# Side-chain swaps in a nanobody against a tetratricopeptide repeat protein

Target, a tetratricopeptide repeat protein from Bacillaceae: MGLFDFLFKSNKPKTVKKETRQISTLDINQTLLLAEENKYVNDDLAKQLYAHAYEITQNNIIDRHFLYNQLIDYYYGLRDKEEDALTICKKFCIESIAHTSNFLKEDEKQHNRLYKDSREKRDYIAPRIPAFQRLAIIYENENEFDKAVEVCQKALDLNLKDGT

Starting nanobody, numbered sequentially along its chain: QVQLVESGGGLVQAGGSLRLSCTASGRTFFLREEAWFRQAPGKEREFLATVRVDGGPVYYMDSVKGRFTISRDKGKNTVYLQMDSLKPEDTAVYYCTAYAPVGGGKPYWGQGTQVTVSS

In silico complex, binder last:
């Protein structure tokens, strides 16, 4: 019996038909929606759903980015409840920052396809990347000011593409 | 599974104003961006304005900049298009769109609302 099966089986009454699915059959939209619905309510289930999302997004640059955004928000929200939550949040911030260059390239391609046939087109504007601000705040709160400055400098380097 | 419903269209004299609304329902969690388009009879659909769900910058095409204002009420999942100084050339069906990037990128479209600007 794997760790995943152990954690999942311990969390739900067997008669909850509408809310229980075999996690391995869920697509990314179903997985993230269910995780969002269960975070801070049934954290064991939410974490299993995020683990599944992490597995199935390995080859999808866009979906992986939005998973990072949810993971960062989730674990930051647990920072006062779970001892390791802030460390995990920082890990996903770092992964998201490392992923950002690839995400921006793919996001621009998707934007261009969306407006391909319009008579007039909106120029691409990069979205905000929550990982930069979150990580800088965490480092500031920990008095790691050199690290906070480094994160802000990385964001400024990318903001040349954002125009701020 | 997002549905968009536009309202607020109608007949108005040149120089007048209208406020369009578009309310999103269903699985709105993944929406990133909402926009307004229009299509005049016999013409291609044209982009007008967009706003990010997360509060990022708004963007306007030059043809409507200064006359149209896009805004969003986060609590109601509603985007607005305030149209001032209307011209007969603004006569069209106005469409609300919403975009969700997760799962391969998926634009959703409303049914449209007619705006008619008389001379």
């Amino acid at each position: 019996m794997g760790l995943f099966d152990f954690l999942f089986k311990s969390n739900k009454p067997k008669t909850v038909k509408k809310e229980t699915r075999q996690i391995s059959t869920l697509d990314i939209n179903q997985t993230l929606l269910l995780a969002e619905e269960n975070k801070y309510v049934n954290d064991d289930l939410a974490k299993q759903l995020y683990a599944h999302a992490y597995e199935i997004t390995q080859n999808n640059i866009i979906d992986r980015h939005f998973l990072y955004n949810q993971l960062i928000d989730y674990y930051y929200g647990l920072r006062d409840k779970e001892e390791d939550a802030l460390t995990i949040c920082k890990k996903f911030c770092i992964e998201s920052i490392a992923h950002t260059s690839n995400f921006l390239k793919e996001d621009e391609k998707q934007h261009n396809r969306l407006y391909k046939d319009s008579r007039e087109k909106r120029d691409y504007i990069a979205p905000r990347i929550p990982a930069f601000q979150r990580l800088a705040i965490i480092y500031e709160n920990e008095n790691e000011f050199d690290k906070a400055v480094e994160v802000c400098q990385k964001a400024l380097d990318l903001n040349l593409k954002d125009g701020t | 599974q997002v549905q968009l419903v536009e309202s607020g269209g109608g007949l108005v004299q040149a120089g007048g104003s209208l406020r369009l609304s578009c309310t999103a329902s269903g699985r709105t969690f993944f929406l990133r961006e909402e926009a307004w388009f229009r299509q005049a009879p016999g013409k291609e659909r044209e982009f007008l304005a967009t706003v990010r769900v997360d509060g990022g910058p708004v963007y306007y095409m030059d043809s409507v900049k200064g006359r149209f204002t896009i805004s969003r009420d986060k609590g109601k999942n509603t985007v607005y298009l305030q149209m001032d100084s209307l011209k007969p050339e603004d006569t069209a069906v106005y469409y609300c769109t919403a975009y969700a990037p997760v799962g391969g990128g998926k634009p959703y479209w409303g049914q449209g609302t007619q705006v008619t600007v008389s001379s």

All structures and outcomes here are computed predictions, and experiments might show something different.

## Candidate 1

Problem: The starting nanobody is the running best. What follows from swapping its arginine 27 to isoleucine in CDR1 and glycine 105 to serine in CDR3?

Solution: The candidate underperforms heavily in silico. Originally, Arg27 rests against target Leu33, and Gly105 grazes target Gln110. The variant cannot be placed reliably, so its contacts offer no explanation.

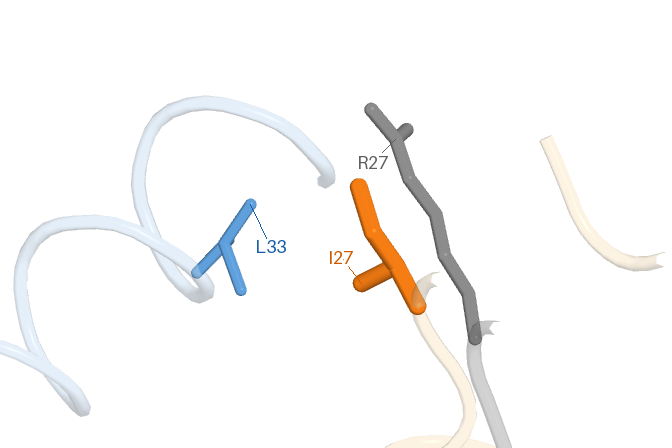
Arginine 27 to isoleucine beside target Leu33, with the old side chain gray, the new one orange and the target blue. Only one of the repeated predictions is pictured each time, with dashes for its possible hydrogen bonds; the text goes by what most predictions agree on, which may be fewer bonds.

## Candidate 2

Problem: How does the nanobody fare with phenylalanine 29 to threonine and glutamate 33 to glutamine, both in CDR1?

Solution: It underperforms the running best by a wide margin in silico. Threonine removes a ring that lies against target Glu36 and Gln70, while neutral glutamine cannot keep the salt bridge to target Arg122. Either loss could matter, but no dependable pose emerges.

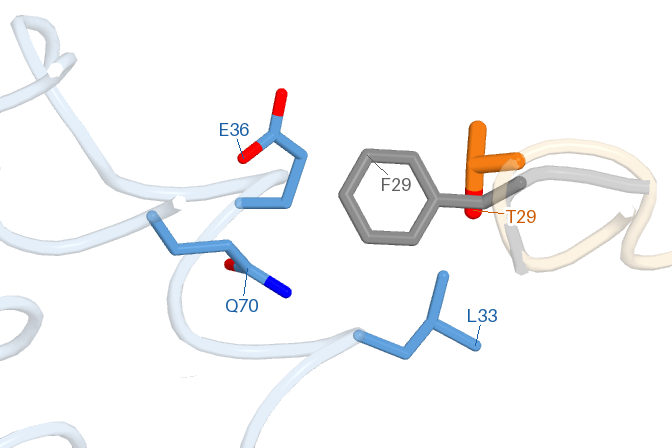
Phenylalanine 29 to threonine, overlaid on the earlier pose, with target Leu33, Glu36 and Gln70.

## Candidate 3

Problem: What comes of aspartate 54 to glutamine in CDR2 with glycine 105 to leucine in CDR3?

Solution: In silico, this pair greatly underperforms. The original residues only brush target Arg128 and Gln110, respectively, and the variant's placement is uncertain. The loop may need glycine's small size or backbone freedom, though that swap is not tested alone.

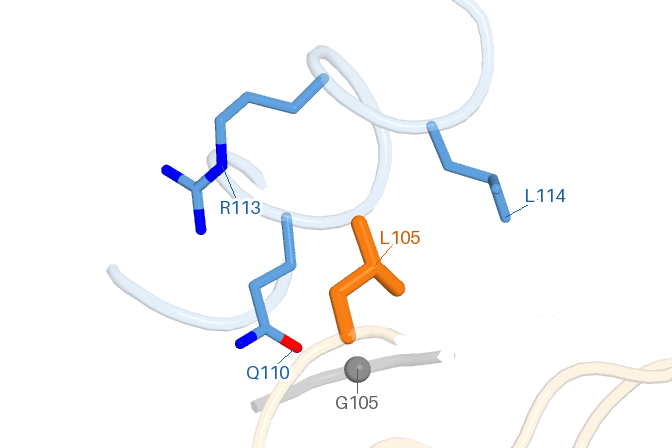
Glycine 105 to leucine near target Gln110, Arg113 and Leu114.

## Candidate 4

Problem: CDR1 takes arginine 32 to leucine, and CDR2 takes threonine 50 to asparagine. How does this compare?

Solution: It underperforms severely in silico. In the running best, Arg32 forms a salt bridge with target Asp107, and Thr50 sits against target Arg122. Leucine cannot pair with a charge, but without a trustworthy pose the cause stays open.

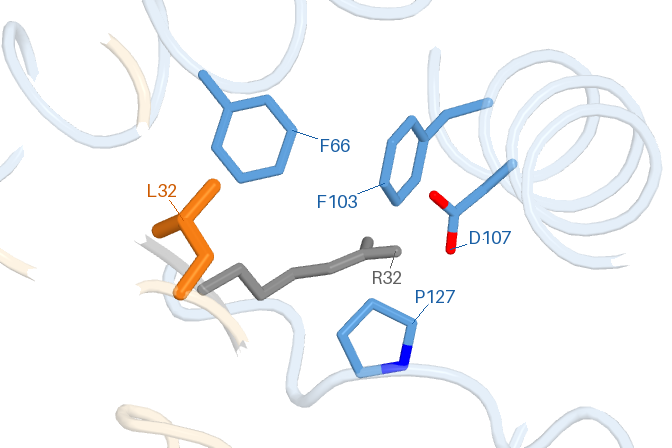
Arginine 32 to leucine, overlaid on the earlier pose, with target Phe66, Phe103, Asp107 and Pro127.

## Candidate 5

Problem: What is the effect of proline 57 to phenylalanine in CDR2 and glycine 104 to aspartate in CDR3?

Solution: The running best far outperforms this candidate in silico. Binder Pro57 lightly touches target Ile125, and binder Gly104 skims target Asp63 and Gln110. The variant has no convincing pose. An acid near Asp63 might be repelled, or either swap might distort its loop.

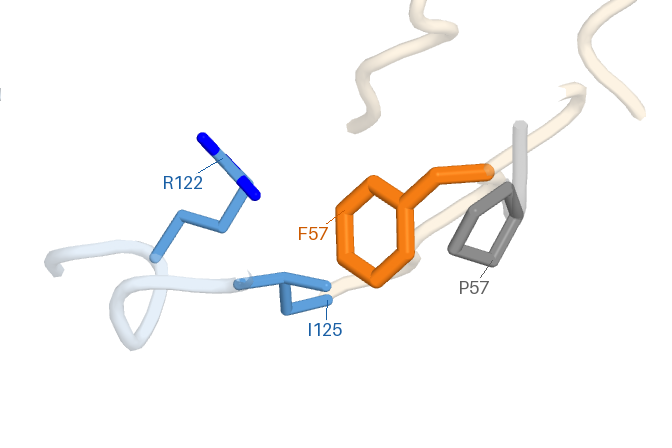
Proline 57 to phenylalanine, overlaid on the earlier pose, with target Arg122 and Ile125.

## Candidate 6

Problem: Where do two CDR2 swaps, aspartate 54 to glutamine and tyrosine 59 to aspartate, leave the design?

Solution: It is roughly level in silico, and the running best stays. Gln54 grazes target Arg128 as aspartate does, while Asp59 gives up tyrosine's packing against target Arg122. Binder Arg52 trades a hydrogen bond to the backbone of target Ile125 for packing. The ring at 59 seems dispensable here, and the tolerance of Gln54 casts suspicion on Leu105 in candidate 3.

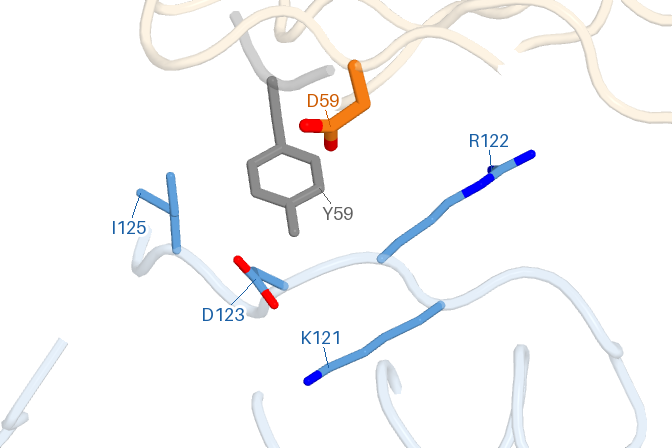
Tyrosine 59 to aspartate near target Lys121, Arg122, Asp123 and Ile125.

## Candidate 7

Problem: What happens with glycine 55 to glutamate in CDR2 and valine 102 to phenylalanine in CDR3?

Solution: The combination underperforms in silico. Phe102 keeps valine's contacts with target Ile28 and Phe66, adds Leu32, Asp63 and Leu67, and makes backbone hydrogen bonds to Asn29 and Asp63. Position 55 has no lasting contact before or after. Elsewhere, binder Phe30 loses target Asn29 and binder Tyr99 loses target Leu114. Those losses, or the replacement of a flexible glycine, may outweigh the added packing.

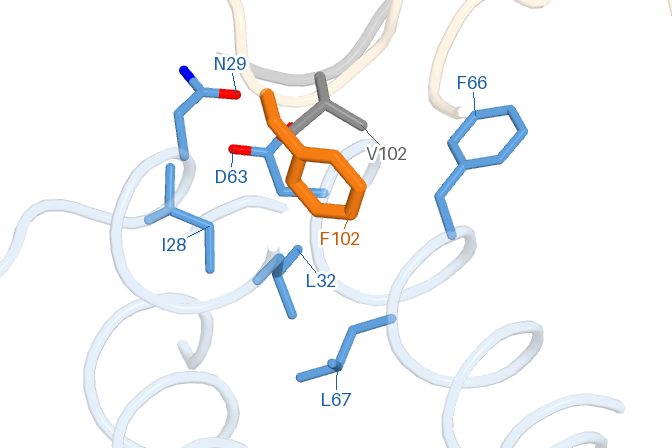
Valine 102 to phenylalanine among target Ile28, Asn29, Leu32, Asp63, Phe66 and Leu67.

## Candidate 8

Problem: How does the design respond to phenylalanine 29 to tyrosine in CDR1 and aspartate 54 to threonine in CDR2?

Solution: It underperforms the running best in silico. Tyrosine adds a hydroxyl to the ring that meets target Glu36 and Gln70, and threonine removes a negative charge near target Arg128. The modelled arrangement is too uncertain to show which matters.

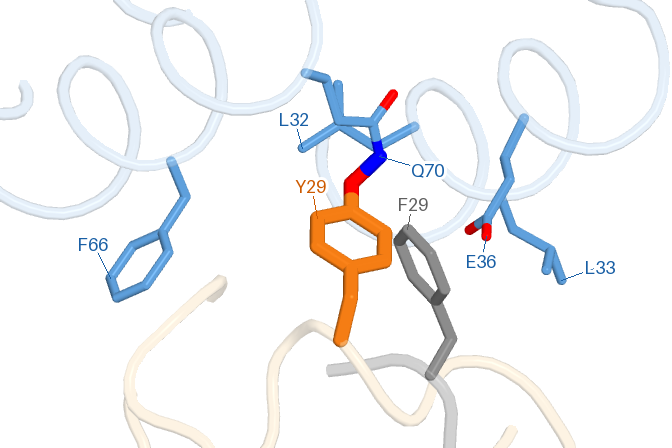
Phenylalanine 29 to tyrosine with target Leu32, Leu33, Glu36, Phe66 and Gln70.

## Candidate 9

Problem: Within CDR3, what do tyrosine 99 to methionine and glycine 105 to serine do?

Solution: Together they underperform in silico. Binder Tyr99 hydrogen-bonds to target Gln110 and lies against it and Leu114, and methionine lacks both the hydroxyl and the ring. No reliable new pose is available, and replacing Gly105, at the fringe of target Gln110, is again a possible cause.

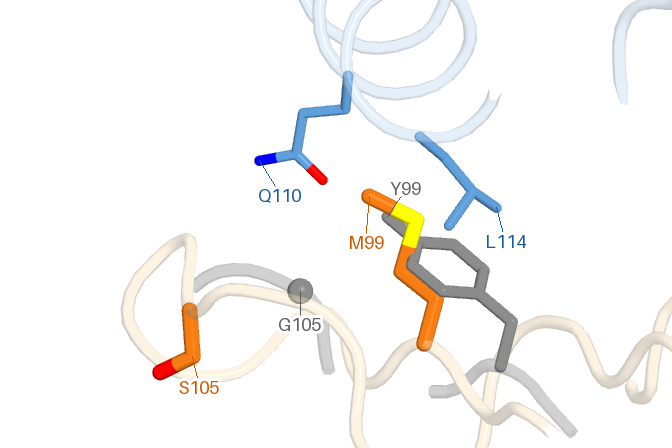
Tyrosine 99 to methionine and glycine 105 to serine near target Gln110 and Leu114.

## Candidate 10

Problem: What follows from tyrosine 59 to proline in CDR2 and tyrosine 99 to arginine in CDR3?

Solution: This candidate outperforms in silico and becomes the running best, carrying both swaps forward. Pro59 still touches target Arg122. Arg99 exchanges tyrosine's contacts with target Gln110 and Leu114 for a salt bridge to Asp107 and packing against His111. A long, positive side chain plausibly suits this acidic spot on the helix, though its contribution is not isolated. CDR1 contacts shift too: Arg32 gains target Phe66, while Phe30 loses target Asn29 and Leu32.

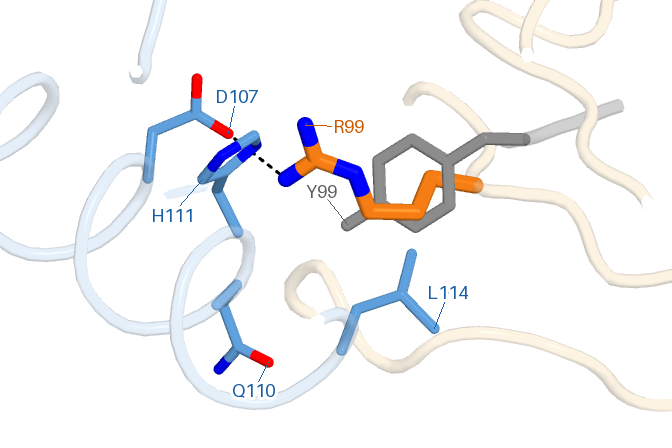
Tyrosine 99 to arginine with target Asp107, Gln110, His111 and Leu114.

## Candidate 11

Problem: How does the new running best take phenylalanine 29 to leucine and arginine 32 to tyrosine, both in CDR1?

Solution: The result underperforms in silico. Leu29 keeps the contacts with target Leu32 and Leu33 but exchanges Gln70 for Glu36. Tyr32 stays against target Phe66, with a hydrogen bond to Asp107 replacing the salt bridge. Binder Glu33 and Thr50 lose hydrogen bonds to target Tyr115. Losing the ring at 29 may be costly, but the two swaps cannot be separated.

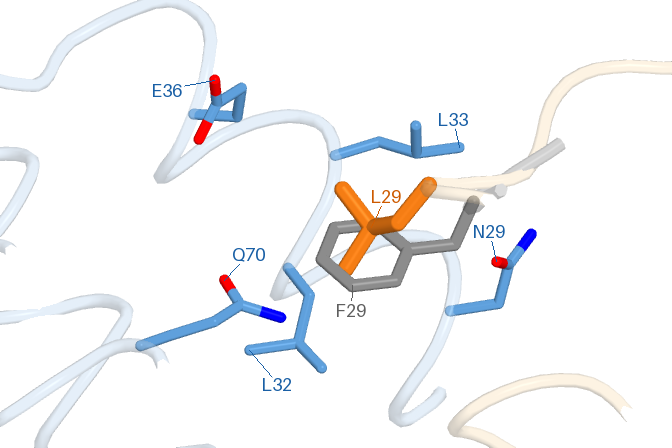
Phenylalanine 29 to leucine beside target Asn29, Leu32, Leu33, Glu36 and Gln70.

## Candidate 12

Problem: What if CDR1 receives arginine 27 to proline along with arginine 32 to tyrosine?

Solution: In silico, the candidate underperforms sharply. The swaps remove the charges behind salt bridges to target Glu37 and Asp107, respectively, and no credible pose remains. Since Tyr32 permits a pose in candidate 11, proline's constraint on the backbone or the loss of Arg27 may account for the larger drop.

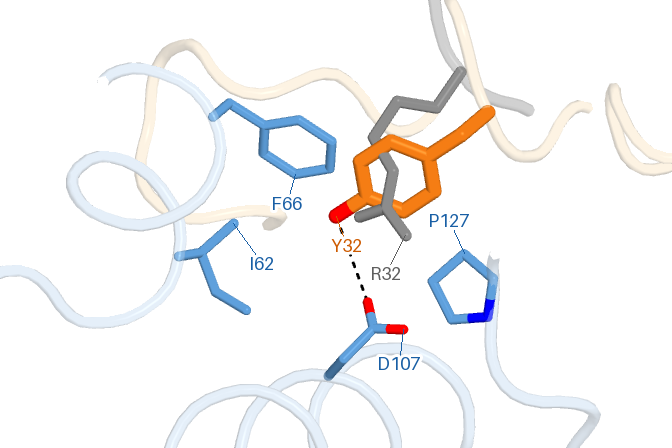
Arginine 32 to tyrosine near target Ile62, Phe66, Asp107 and Pro127.

## Candidate 13

Problem: How do alanine 35 to valine in CDR1 and proline 59 to phenylalanine in CDR2 fare?

Solution: They outperform the running best in silico, and both are kept. Ala35 only brushes target Tyr115, and valine also lightly reaches Leu114. Phe59 retains target Arg122 and adds Ile125. The framework gains backbone hydrogen bonds with target Arg119 and Glu120, although binder Glu33 and Thr50 lose their bonds to target Tyr115. The larger nonpolar side chains may fill this region better, with neither earning sole credit.

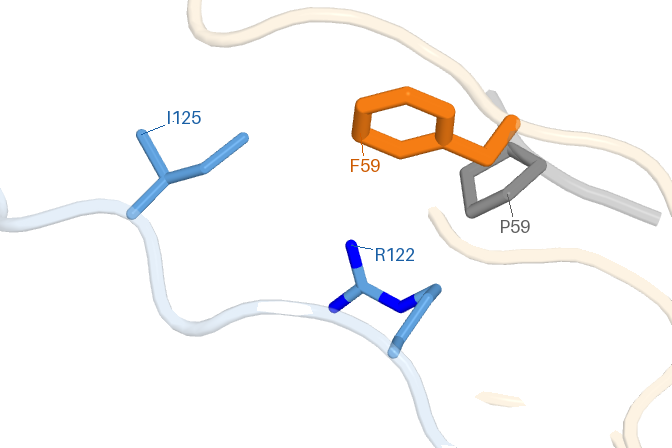
Proline 59 to phenylalanine with target Arg122 and Ile125.

## Candidate 14

Problem: What results from arginine 32 to phenylalanine in CDR1 and valine 102 to phenylalanine in CDR3?

Solution: The pair outperforms in silico and joins the running best. Phe32 keeps target Phe66 but gives up the salt bridge to Asp107. Where Val102 meets target Ile28 and Asn29, Phe102 spreads across target Ile28, Leu32, Asp63, Phe66, Leu67 and Gln70, with backbone hydrogen bonds to Asn29 and Asp63. Binder Glu33 gains a hydrogen bond to target His111.

Aromatic rings seem suited to this largely hydrophobic patch, and binder Arg99 may make the charge at 32 expendable. Phe102 also appears in the underperforming candidate 7, so its value probably depends on the accompanying swaps.

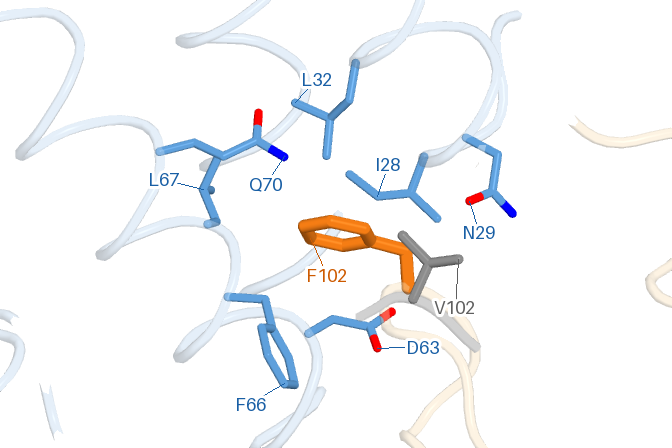
Valine 102 to phenylalanine among target Ile28, Leu32, Asp63, Phe66, Leu67 and Gln70.

## Candidate 15

Problem: What is the effect of phenylalanine 59 to methionine in CDR2 and proline 107 to arginine in CDR3?

Solution: This version underperforms in silico and is set aside. Met59 preserves the contact with target Arg122. Arg107 keeps target Leu114 but loses proline's contact with Arg113, and binder Glu33 lets go of target His111 and Leu114. A positive charge near Arg113, or a less rigid loop, could be responsible, although methionine may contribute.

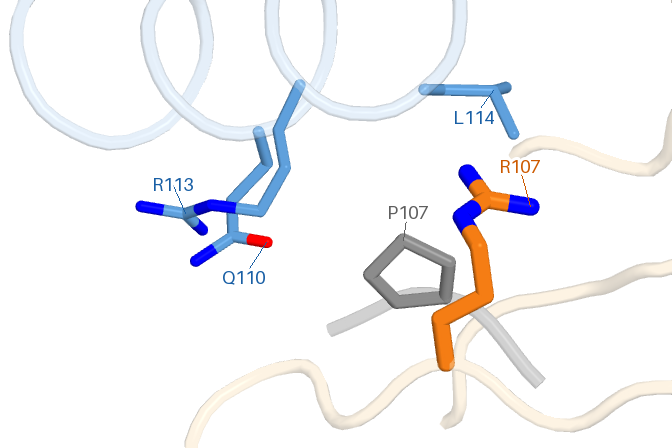
Proline 107 to arginine near target Gln110, Arg113 and Leu114.

## What the target wants

The overall best is candidate 14, which far outperforms the start in silico: QVQLVESGGGLVQAGGSLRLSCTASGRTFFLFEEVWFRQAPGKEREFLATVRVDGGPVFYMDSVKGRFTISRDKGKNTVYLQMDSLKPEDTAVYYCTARAPFGGGKPYWGQGTQVTVSS

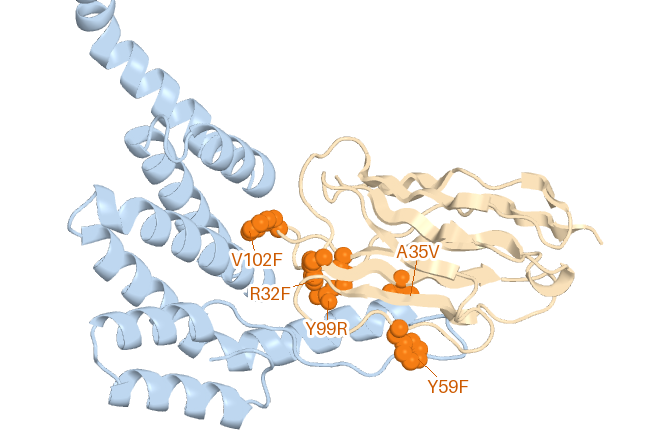
The final complex, with the target pale blue, the binder pale orange and its changed side chains (Phe32, Val35, Phe59, Arg99 and Phe102) as orange spheres.

The predictions favor nonpolar packing around target Phe66, supplied by binder Phe30, Phe32, Pro101 and Phe102, with backbone hydrogen bonds from binder positions 102 to 104 to target Asp63. Near target Asp107 they favor positive side chains, here binder Arg52 and Arg99, while binder Glu33 hydrogen-bonds to nearby target His111.

Target Leu114 and Tyr115 take hydrophobic partners in binder Val35, Phe37, Phe47 and Pro107. In the target's following loop, Arg122 lies against binder Phe47, Thr50 and Phe59, and Arg119 pairs with binder Glu46 and the backbone of binder Arg45.

The predictions argue against replacing binder Arg27, Phe29 or Gly105, since every candidate that does so underperforms. On thinner evidence, they also disfavor an acid at binder position 104 and arginine at 107. All swaps come in pairs, so each single-position preference remains an inference.